Computational notebook: a 73-residue minibinder against an Mrr-like N-terminal domain protein

The target is the restriction system protein Mrr-like N-terminal domain-containing protein from Victivallis vadensis.

Target sequence: MSVPDYQQFMLPVLQFAEDGKLHTMSELRTYCYRKMKLSEADLAERLSSGGRTADSRIYWAKAYLIQARALESPRRGTLQITDRGRELLALKKDRLTNKDLERYQEFRDFHSPSRKSSGNKSLPDDLPETAADTANTPEEQMDSILESVNKLLAADLVKKVIEAGDKFLLLSQIL

Starting binder sequence: MSILPGMKEVIIEQMDNPEEGEKMMKKYLPYMSRKELEELLEYAKKKLSKEKNPDYRKDLETKIKLIEEQLAQ

Predicted complex (target, then binder):
């Protein structure tokens, strides 16, 4: 059993806020732990930053719903449903995803232009999104990229030191 | 080259916990190109010019300072 991806939290987050009241992130997290039946092992899973994976994914579900204007945050660490959030609930789906949020212009402006502008010059126009592209939060994606860059830099530095025999360069460039 | 997906969300739009936001900036800013840093700075200044909440204004000012410090390196 694993922590649900952040899109799997989108519907529970909206359902929690359905009463129209102003709620806190602490209340939202407690609701999601119970609603999604997260085990002790699920709650023990941590990101490299030290925060709980579940908490980060709940946060990003909320953050993306805010970018779609399905929620608003009138004060720090709070959430409240909007008319758009109620429209999404009225769809009566078992699951909401980024595709459901793409019905709203504000979300498309936030999410889609960055992906297209990242240099997708040789791919077909309608290439479907991969599971990895939609499962990871922005934080998880950034962490994966940084790890790959750091591995490439470390490997390149070791190779150059071995080939050149320049111990001074290694000492100055280790990250 | 454009800002990677998520940079705006992770770096500028995270407002729930200012200490977490600052930690994220220190983690990611050293890996951004000068062009990316300049684009992020312009985005943050635009957000600040429209932000009325004093706490969020203070958060944005701190983030702008960190971006400017990175650019000065």
């Amino acid at each position: 059993m694993s922590v649900p991806d952040y899109q799997q939290f989108m519907l529970p987050v909206l359902q929690f806020a359905e009463d129209g009241k102003l709620h806190t992130m602490s209340e939202l997290r407690t609701y999601c732990y119970r609603k999604m039946k997260l085990s002790e092992a699920d709650l023990a899973e941590r990101l490299s930053s030290g925060g709980r994976t579940a908490d980060s994914r709940i946060y990003w579900a909320k953050a993306y719903l805010i970018q779609a204007r399905a929620l608003e945050s009138p004060r720090r660490g709070t959430l409240q449903i909007t008319d758009r959030g109620r429209e999404l609930l009225a769809l009566k789906k078992d699951r909401l995803t980024n595709k459901d949020l793409e019905r709203y212009q504000e979300f498309r402006d936030f999410h889609s232009p960055s992906r297209k502008s990242s240099g997708n010059k040789s791919l077909p126009d309608d290439l479907p999104e991969t599971a990895a592209d939609t499962a990871n939060t922005p934080e998880e994606q950034m962490d994966s990229i940084l790890e790959s860059v750091n591995k490439l830099l470390a490997a390149d530095l070791v190779k150059k030191v071995i080939e050149a025999g320049d111990k001074f360069l290694l000492l100055s460039q280790i990250l | 080259m454009s800002i990677l997906p998520g940079m705006k969300e992770v770096i500028i739009e995270q407002m729930d916990n200012p200490e977490e936001g600052e930690k994220m900036m220190k983690k990611y800013l050293p890996y951004m190109s000068r062009k990316e840093l300049e684009e992020l700075l312009e985005y943050a200044k635009k957000k600040l010019s429209k932000e009325k909440n004093p706490d969020y204004r203070k958060d944005l000012e701190t983030k702008i300072k960190l971006i400017e410090e990175q650019l000065a390196q």

Every structure and every binding effect below is computed, with the effects judged from the modelled interface; nothing here has been measured.

Step 1. The substitution is P5R, made on the starting design, which serves as the first running best. Binder P5 sits in helix 1 and makes only slight contact with target S114. Scoring P5R suggests poorer binding to the target, so the starting design stays the running best. The model does not settle on a reliable pose for the variant, so there are no new contacts to read. Arginine is much larger than proline and carries a positive charge, which may suit this spot badly, but that is only an inference.

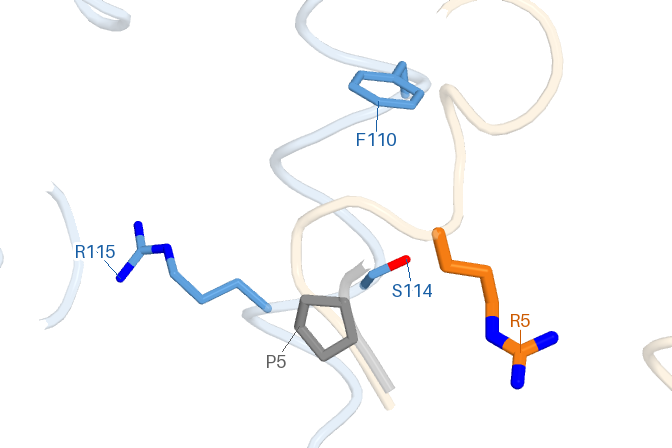
Close-up of P5R, laid onto the earlier design's pose, with the old side chain in gray, the new one in orange and target residues F110, S114 and R115 in blue. Dashes in these pictures mark polar contacts in a single prediction; the description keeps to bonds found in a majority of the models.

Step 2. Two helix 1 substitutions go in together, L4K + M7S. In the running best, binder L4 rests against target M142 and I145, and binder M7 against M142. Per the model, binding after L4K + M7S, relative to the running best, moves downward, and the pair is dropped. Again the predicted pose is too uncertain to give contacts. The likely reason is polarity: a charged lysine and a small polar serine replace two greasy side chains that faced greasy target residues. The pair does not show which change matters more.

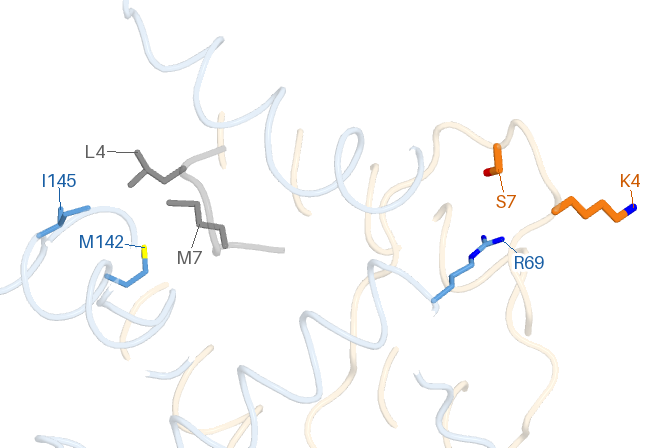
Close-up of L4K and M7S, laid onto the earlier design's pose, with target residues R69, M142 and I145.

Step 3. The substitutions are Y28V + Y31R, both in helix 2. Binder Y28 lies against target M142 and L146 and hydrogen-bonds to D143; binder Y31 lies against L146. Following Y28V + Y31R, this binder is predicted to bind the target about as tightly as the running best, which therefore stays in place. V28 keeps only M142, and R31 finds no lasting partner. The pose shifts: binder K27 loses its salt bridge with target D143 and its hydrogen bond to S48, while binder M24 reaches M142, Y56 hydrogen-bonds to S73, and N53 hydrogen-bonds to the backbone of P74. The gains may simply offset the losses.

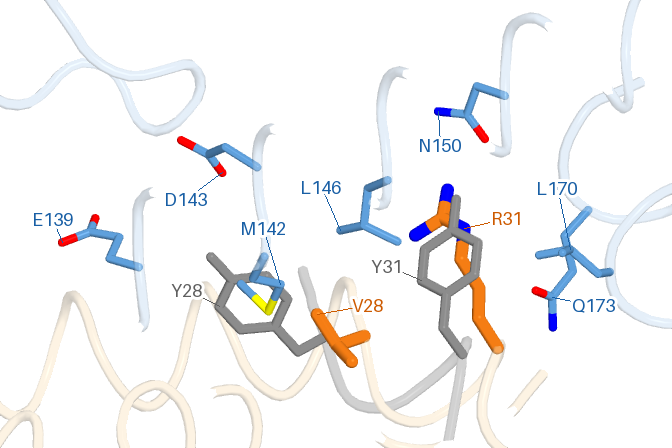
Close-up of Y28V and Y31R, with target residues E139, M142, D143, L146, N150, L170 and Q173.

Step 4. The substitutions are E9R + D16N. Binder E9, in helix 1, touches target F110. Binder D16, in the loop after that helix, forms a salt bridge with target K62 and a hydrogen bond to the backbone of G77. The E9R + D16N substitution reduces predicted affinity for the target, and the running best is unchanged. No trustworthy pose emerges for the variant. One plausible cause is charge, since asparagine cannot keep the salt bridge with K62, but the two changes are not separated.

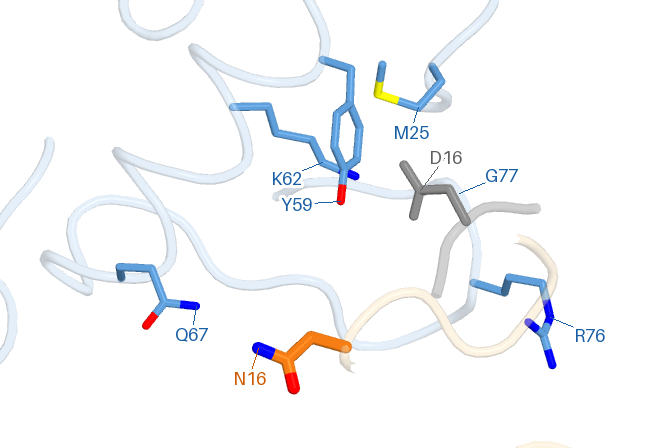
Close-up of D16N, laid onto the earlier design's pose, with target residues M25, Y59, K62, Q67, R76 and G77.

Step 5. The substitution is E9M, alone. Binder E9 still touches only target F110. For the E9M variant, we'd expect binding to be stronger than the running best's, and it becomes the new running best. M9 now reaches target W60, Y64, F110 and P138. The pose shifts as well: binder E13 picks up W60 and F110, and V10 exchanges W60 for E139, while K27 loses its contacts with S48 and D143. The likely reason is that a long, uncharged, greasy side chain suits this largely aromatic and greasy patch better than a charged one.

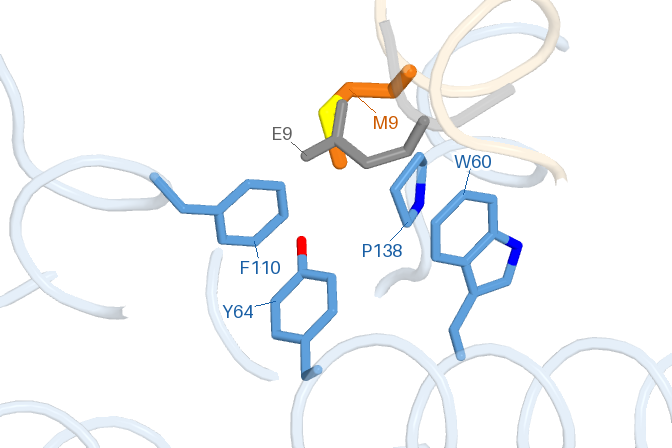
Close-up of E9M, with target residues W60, Y64, F110 and P138.

Step 6. The substitution is G6V, on the M9 design. Binder G6, in helix 1, has only a faint contact with target M142. Scoring G6V suggests poorer binding to the target, and the substitution is not kept. V6 does gain contact with target P138 and M142, and binder I12 reaches F110. However, the pose shifts, and binder V10 loses P138 and E139 while E13 trades F110 for Y59. The added bulk at a glycine position may push its neighbors out of place.

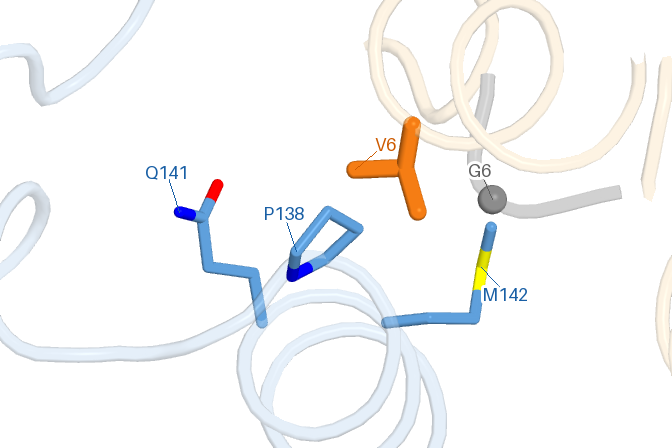
Close-up of G6V, with target residues P138, Q141 and M142.

Step 7. The substitutions are M7L + I12L, both in helix 1. Binder M7 rests on target M142, and I12 has no lasting contact. Per the model, binding after M7L + I12L, relative to the running best, moves upward, and both changes are carried forward. L7 keeps M142, and L12 now meets target F110. In the shifted pose, binder I3 reaches I145 and L146 and E13 reaches A63, while V10 loses P138 and E139 and Q14 loses its hydrogen bond to Y59. The extra greasy contact probably helps, though the credit cannot be divided between the two.

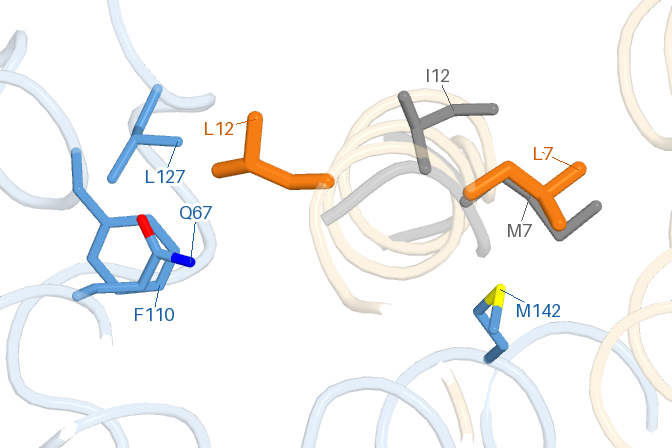
Close-up of I12L and M7L, the old binder laid onto the new pose, with target residues Q67, F110, L127 and M142.

Step 8. The substitutions are P5V + V10E, in helix 1. Binder P5 lies loosely near target P128 and T130, and V10 only grazes M142. Following P5V + V10E, this binder is predicted to bind the target much less tightly, and the running best stays. V5 has just a light contact with target P113, while E10 lies against W60. The shifted pose adds several hydrogen bonds, from the backbones of binder E13 and M15 to target Y59 and R76, and from the D16 side chain to the backbone of G77. It loses greasy contacts of binder M1 with I145 and I3 with L146. A negative charge at position 10 may be costly beside greasy residues, but P5V could contribute too.

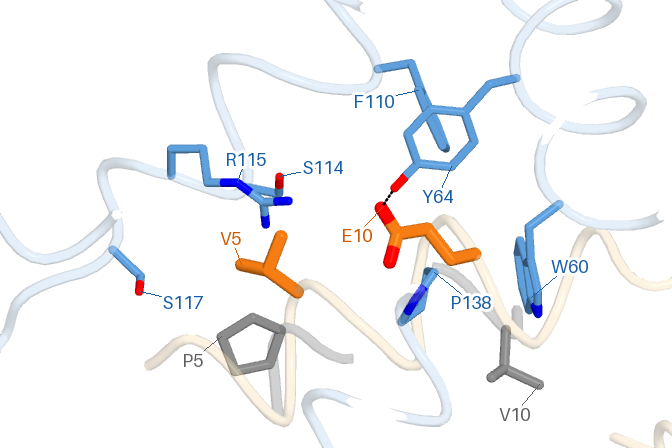
Close-up of P5V and V10E, with target residues W60, Y64, F110, S114, R115, S117 and P138.

Step 9. The substitution is V10Q, alone. Binder V10 has the same faint contact with target M142. The V10Q substitution reduces predicted affinity for the target, and V10 stays. Q10 now grazes W60 instead, and binder E13 and D16 lose their contacts with target A63 and M25. Glutamine is uncharged, so polarity alone may be enough to hurt here.

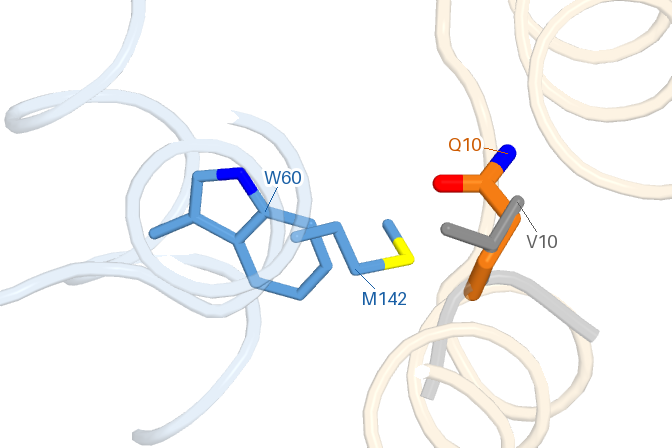
Close-up of V10Q, with target residues W60 and M142.

Step 10. The substitution is Y43K, in helix 3. Binder Y43 makes light contact with target D126 and L127. For the Y43K variant, we'd expect binding to be much weaker than the running best's, so it is set aside. K43 has no steady target contact. The pose shifts, with binder I3 losing I145 and L146 and M9 losing P138, although V10 gains W60. Those losses fit the direction of the change, but the contacts at position 43 are too slight to explain its size.

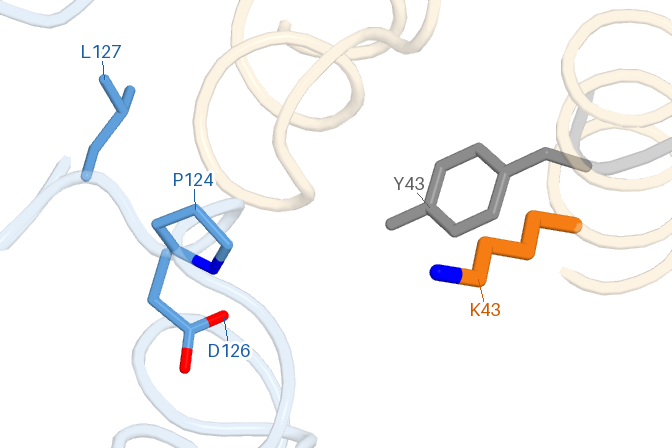
Close-up of Y43K, with target residues P124, D126 and L127.

Step 11. The substitutions are E13A + M15Q. Binder E13, in helix 1, touches target W60, A63 and Q67 and hydrogen-bonds to Q67. Binder M15, in the loop that follows, rests on Y59. Scoring E13A + M15Q suggests much better binding to the target, and the pair becomes the new running best. A13 keeps only W60, and Q15 hydrogen-bonds to Y59. Elsewhere, binder V10 gains W60, D55 gains R76, and the L12 backbone hydrogen-bonds to Q67. Removing a charge from beside W60 and A63 may help, but the pair leaves the shares of A13 and Q15 unresolved.

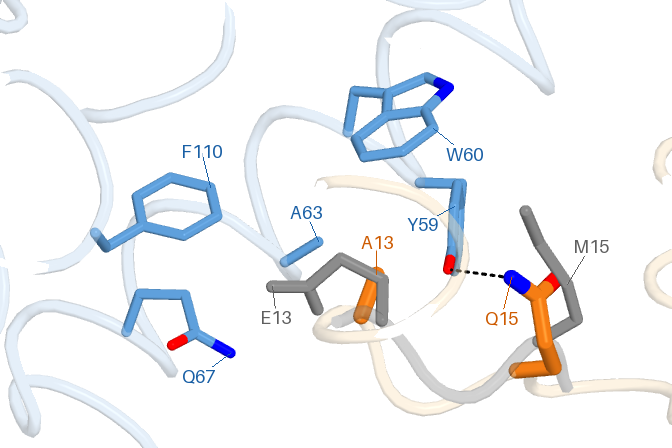
Close-up of E13A and M15Q, with target residues Y59, W60, A63, Q67 and F110.

Step 12. The substitutions are M9F + M24K. Binder M9 touches target W60, F110 and P138; M24, in helix 2, touches E139. Per the model, binding after M9F + M24K, relative to the running best, moves sharply downward, and neither change is kept. F9 holds W60 and P138 and adds E139 and M142, but loses F110. K24 gains a salt bridge with E139. The pose shifts, costing binder I3 its contact with I145, L12 its backbone hydrogen bond to Q67, and K27 its hydrogen bond to S48. A stiff, bulky ring may fit less well than flexible methionine at position 9; the new salt bridge does not make up the difference.

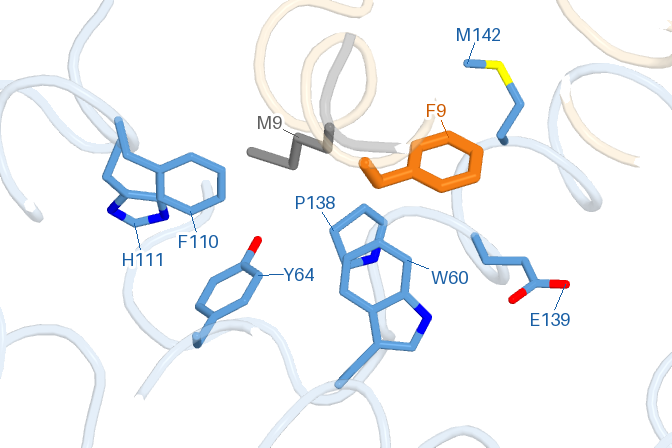
Close-up of M9F, with target residues W60, Y64, F110, H111, P138, E139 and M142.

Step 13. The substitutions are Q14F + L29M. Binder Q14, at the end of helix 1, meets target Y59 only through a backbone hydrogen bond. L29, in helix 2, has no steady contact. Following Q14F + L29M, this binder is predicted to bind the target more tightly, and both changes are carried forward. F14 now lies against target Y59 and W60, while M29 still touches nothing steadily. Binder D16 gains a hydrogen bond to S73, M1 gains Q141, and the A13 backbone bonds to Y59; Q15 loses its hydrogen bond to Y59. An aromatic side chain beside two aromatic target residues is a likely source of the gain, although L29M is not ruled out.

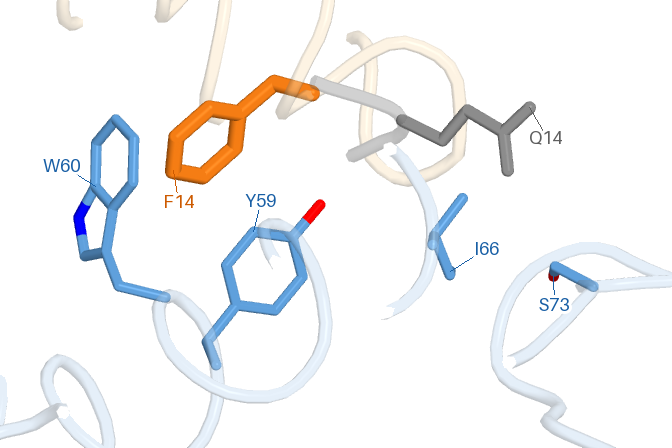
Close-up of Q14F, with target residues Y59, W60, I66 and S73.

Step 14. The substitutions are Y31I + K46N. Binder Y31 touches target L146, V149 and N150 and hydrogen-bonds to N150; K46, in helix 3, has no steady contact. The Y31I + K46N substitution is predicted to be roughly neutral with respect to affinity for the target, and the running best remains. I31 keeps L146 and V149 but loses N150, and N46 stays out of contact. Binder D16 gains a salt bridge with K62. The greasy contacts that survive may carry most of what position 31 offers.

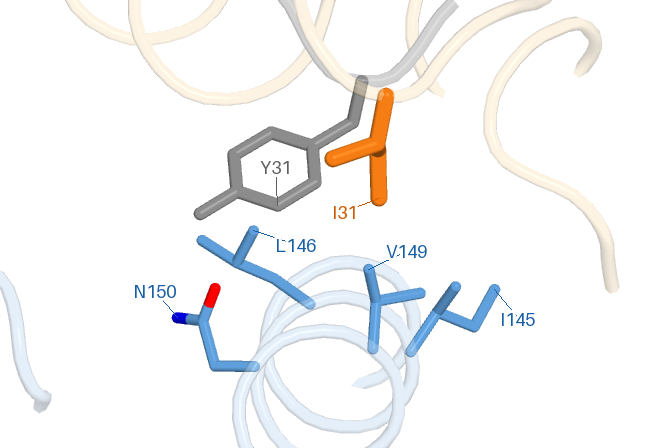
Close-up of Y31I, with target residues I145, L146, V149 and N150.

Step 15. The substitutions are A13D + Y28F. Binder A13 touches target W60 and makes a backbone hydrogen bond to Y59. Binder Y28 touches M142, D143 and L146, and its side chain hydrogen-bonds to D143 and to the backbone of E139. For the A13D + Y28F variant, we'd expect binding to be much weaker than the running best's, and it is dropped. D13 keeps the backbone bond but exchanges W60 for A63; F28 keeps M142 and L146 without the hydrogen bonds. Binder D16 gains a salt bridge with K62, yet I3 loses M142. A negative charge at position 13 is a plausible cause, as is the loss of the tyrosine's hydrogen bonds.

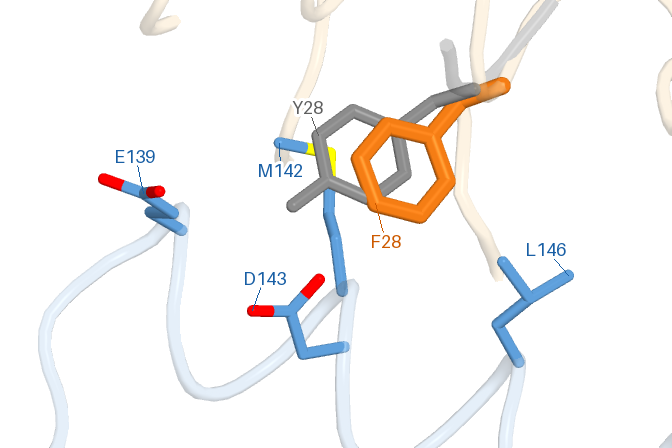
Close-up of Y28F, with target residues E139, M142, D143 and L146.

Step 16. The substitutions are Y28R + E39L. Binder Y28 has the contacts just described, and E39, in helix 3, has none that last. Scoring Y28R + E39L suggests roughly unchanged binding to the target, and the running best stays as it is. R28 keeps M142 and L146 and forms a salt bridge with D143, while binder K27 loses its own. L39 makes no steady contact. One charged partner for D143 may largely stand in for another.

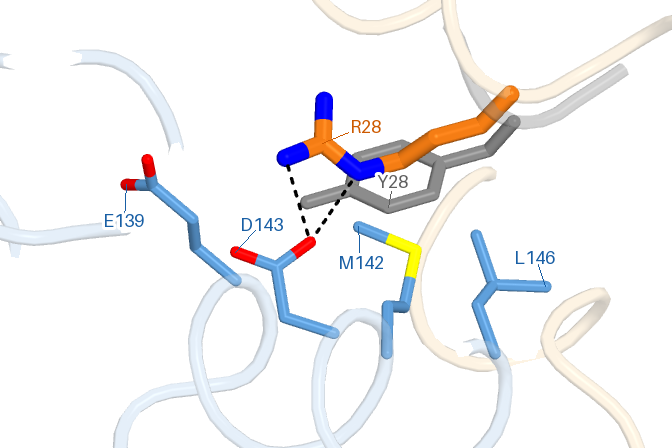
Close-up of Y28R, with target residues E139, M142, D143 and L146.

The overall best is the design from step 13, predicted to bind far better than the starting one. It carries E9M, M7L, I12L, E13A, M15Q, Q14F and L29M.

Final binder sequence: MSILPGLKMVILAFQDNPEEGEKMMKKYMPYMSRKELEELLEYAKKKLSKEKNPDYRKDLETKIKLIEEQLAQ

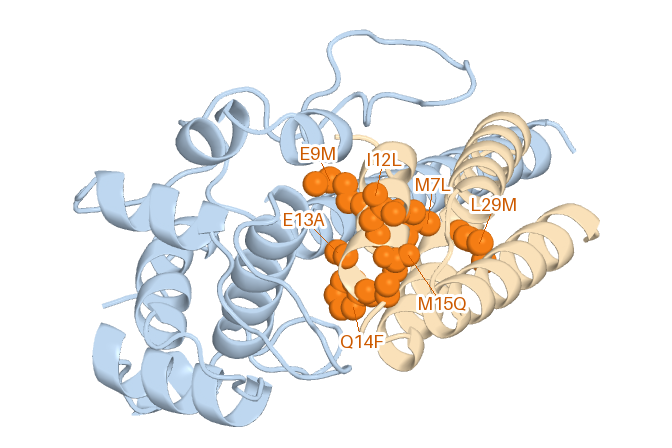
The whole final complex, target in pale blue and binder in pale orange, with the side chains that differ from the start as orange spheres.

What the predictions favor for this target is a mostly greasy helix 1 with polar contacts at its edges. Methionine suits position 9, against target W60, F110, H111 and P138; glutamate scores lower there, and phenylalanine fell only in company with M24K. Leucines at 7 and 12 meet M142 and F110, and I3 meets M142 and I145. Position 10 favors valine over glutamine, with glutamate also doing badly in a pair. Position 13 appears to want something small and uncharged beside W60, and position 14 an aromatic against Y59 and W60, though both lessons come from paired changes.

At the edges, binder D16 meets S73 and R76, and K27 meets D143 and S48; keeping these charges looks sensible, though K27 was never changed and D16N was tried only with E9R. Positions 28 and 31 tolerate several side chains, always in paired tests, provided the rest of the interface holds. The predictions advise against arginine at P5, valine at G6 and lysine at Y43, the last for reasons the contacts do not fully show. Above all, avoid placing charge or extra polarity against the greasy W60, F110 and M142 surface.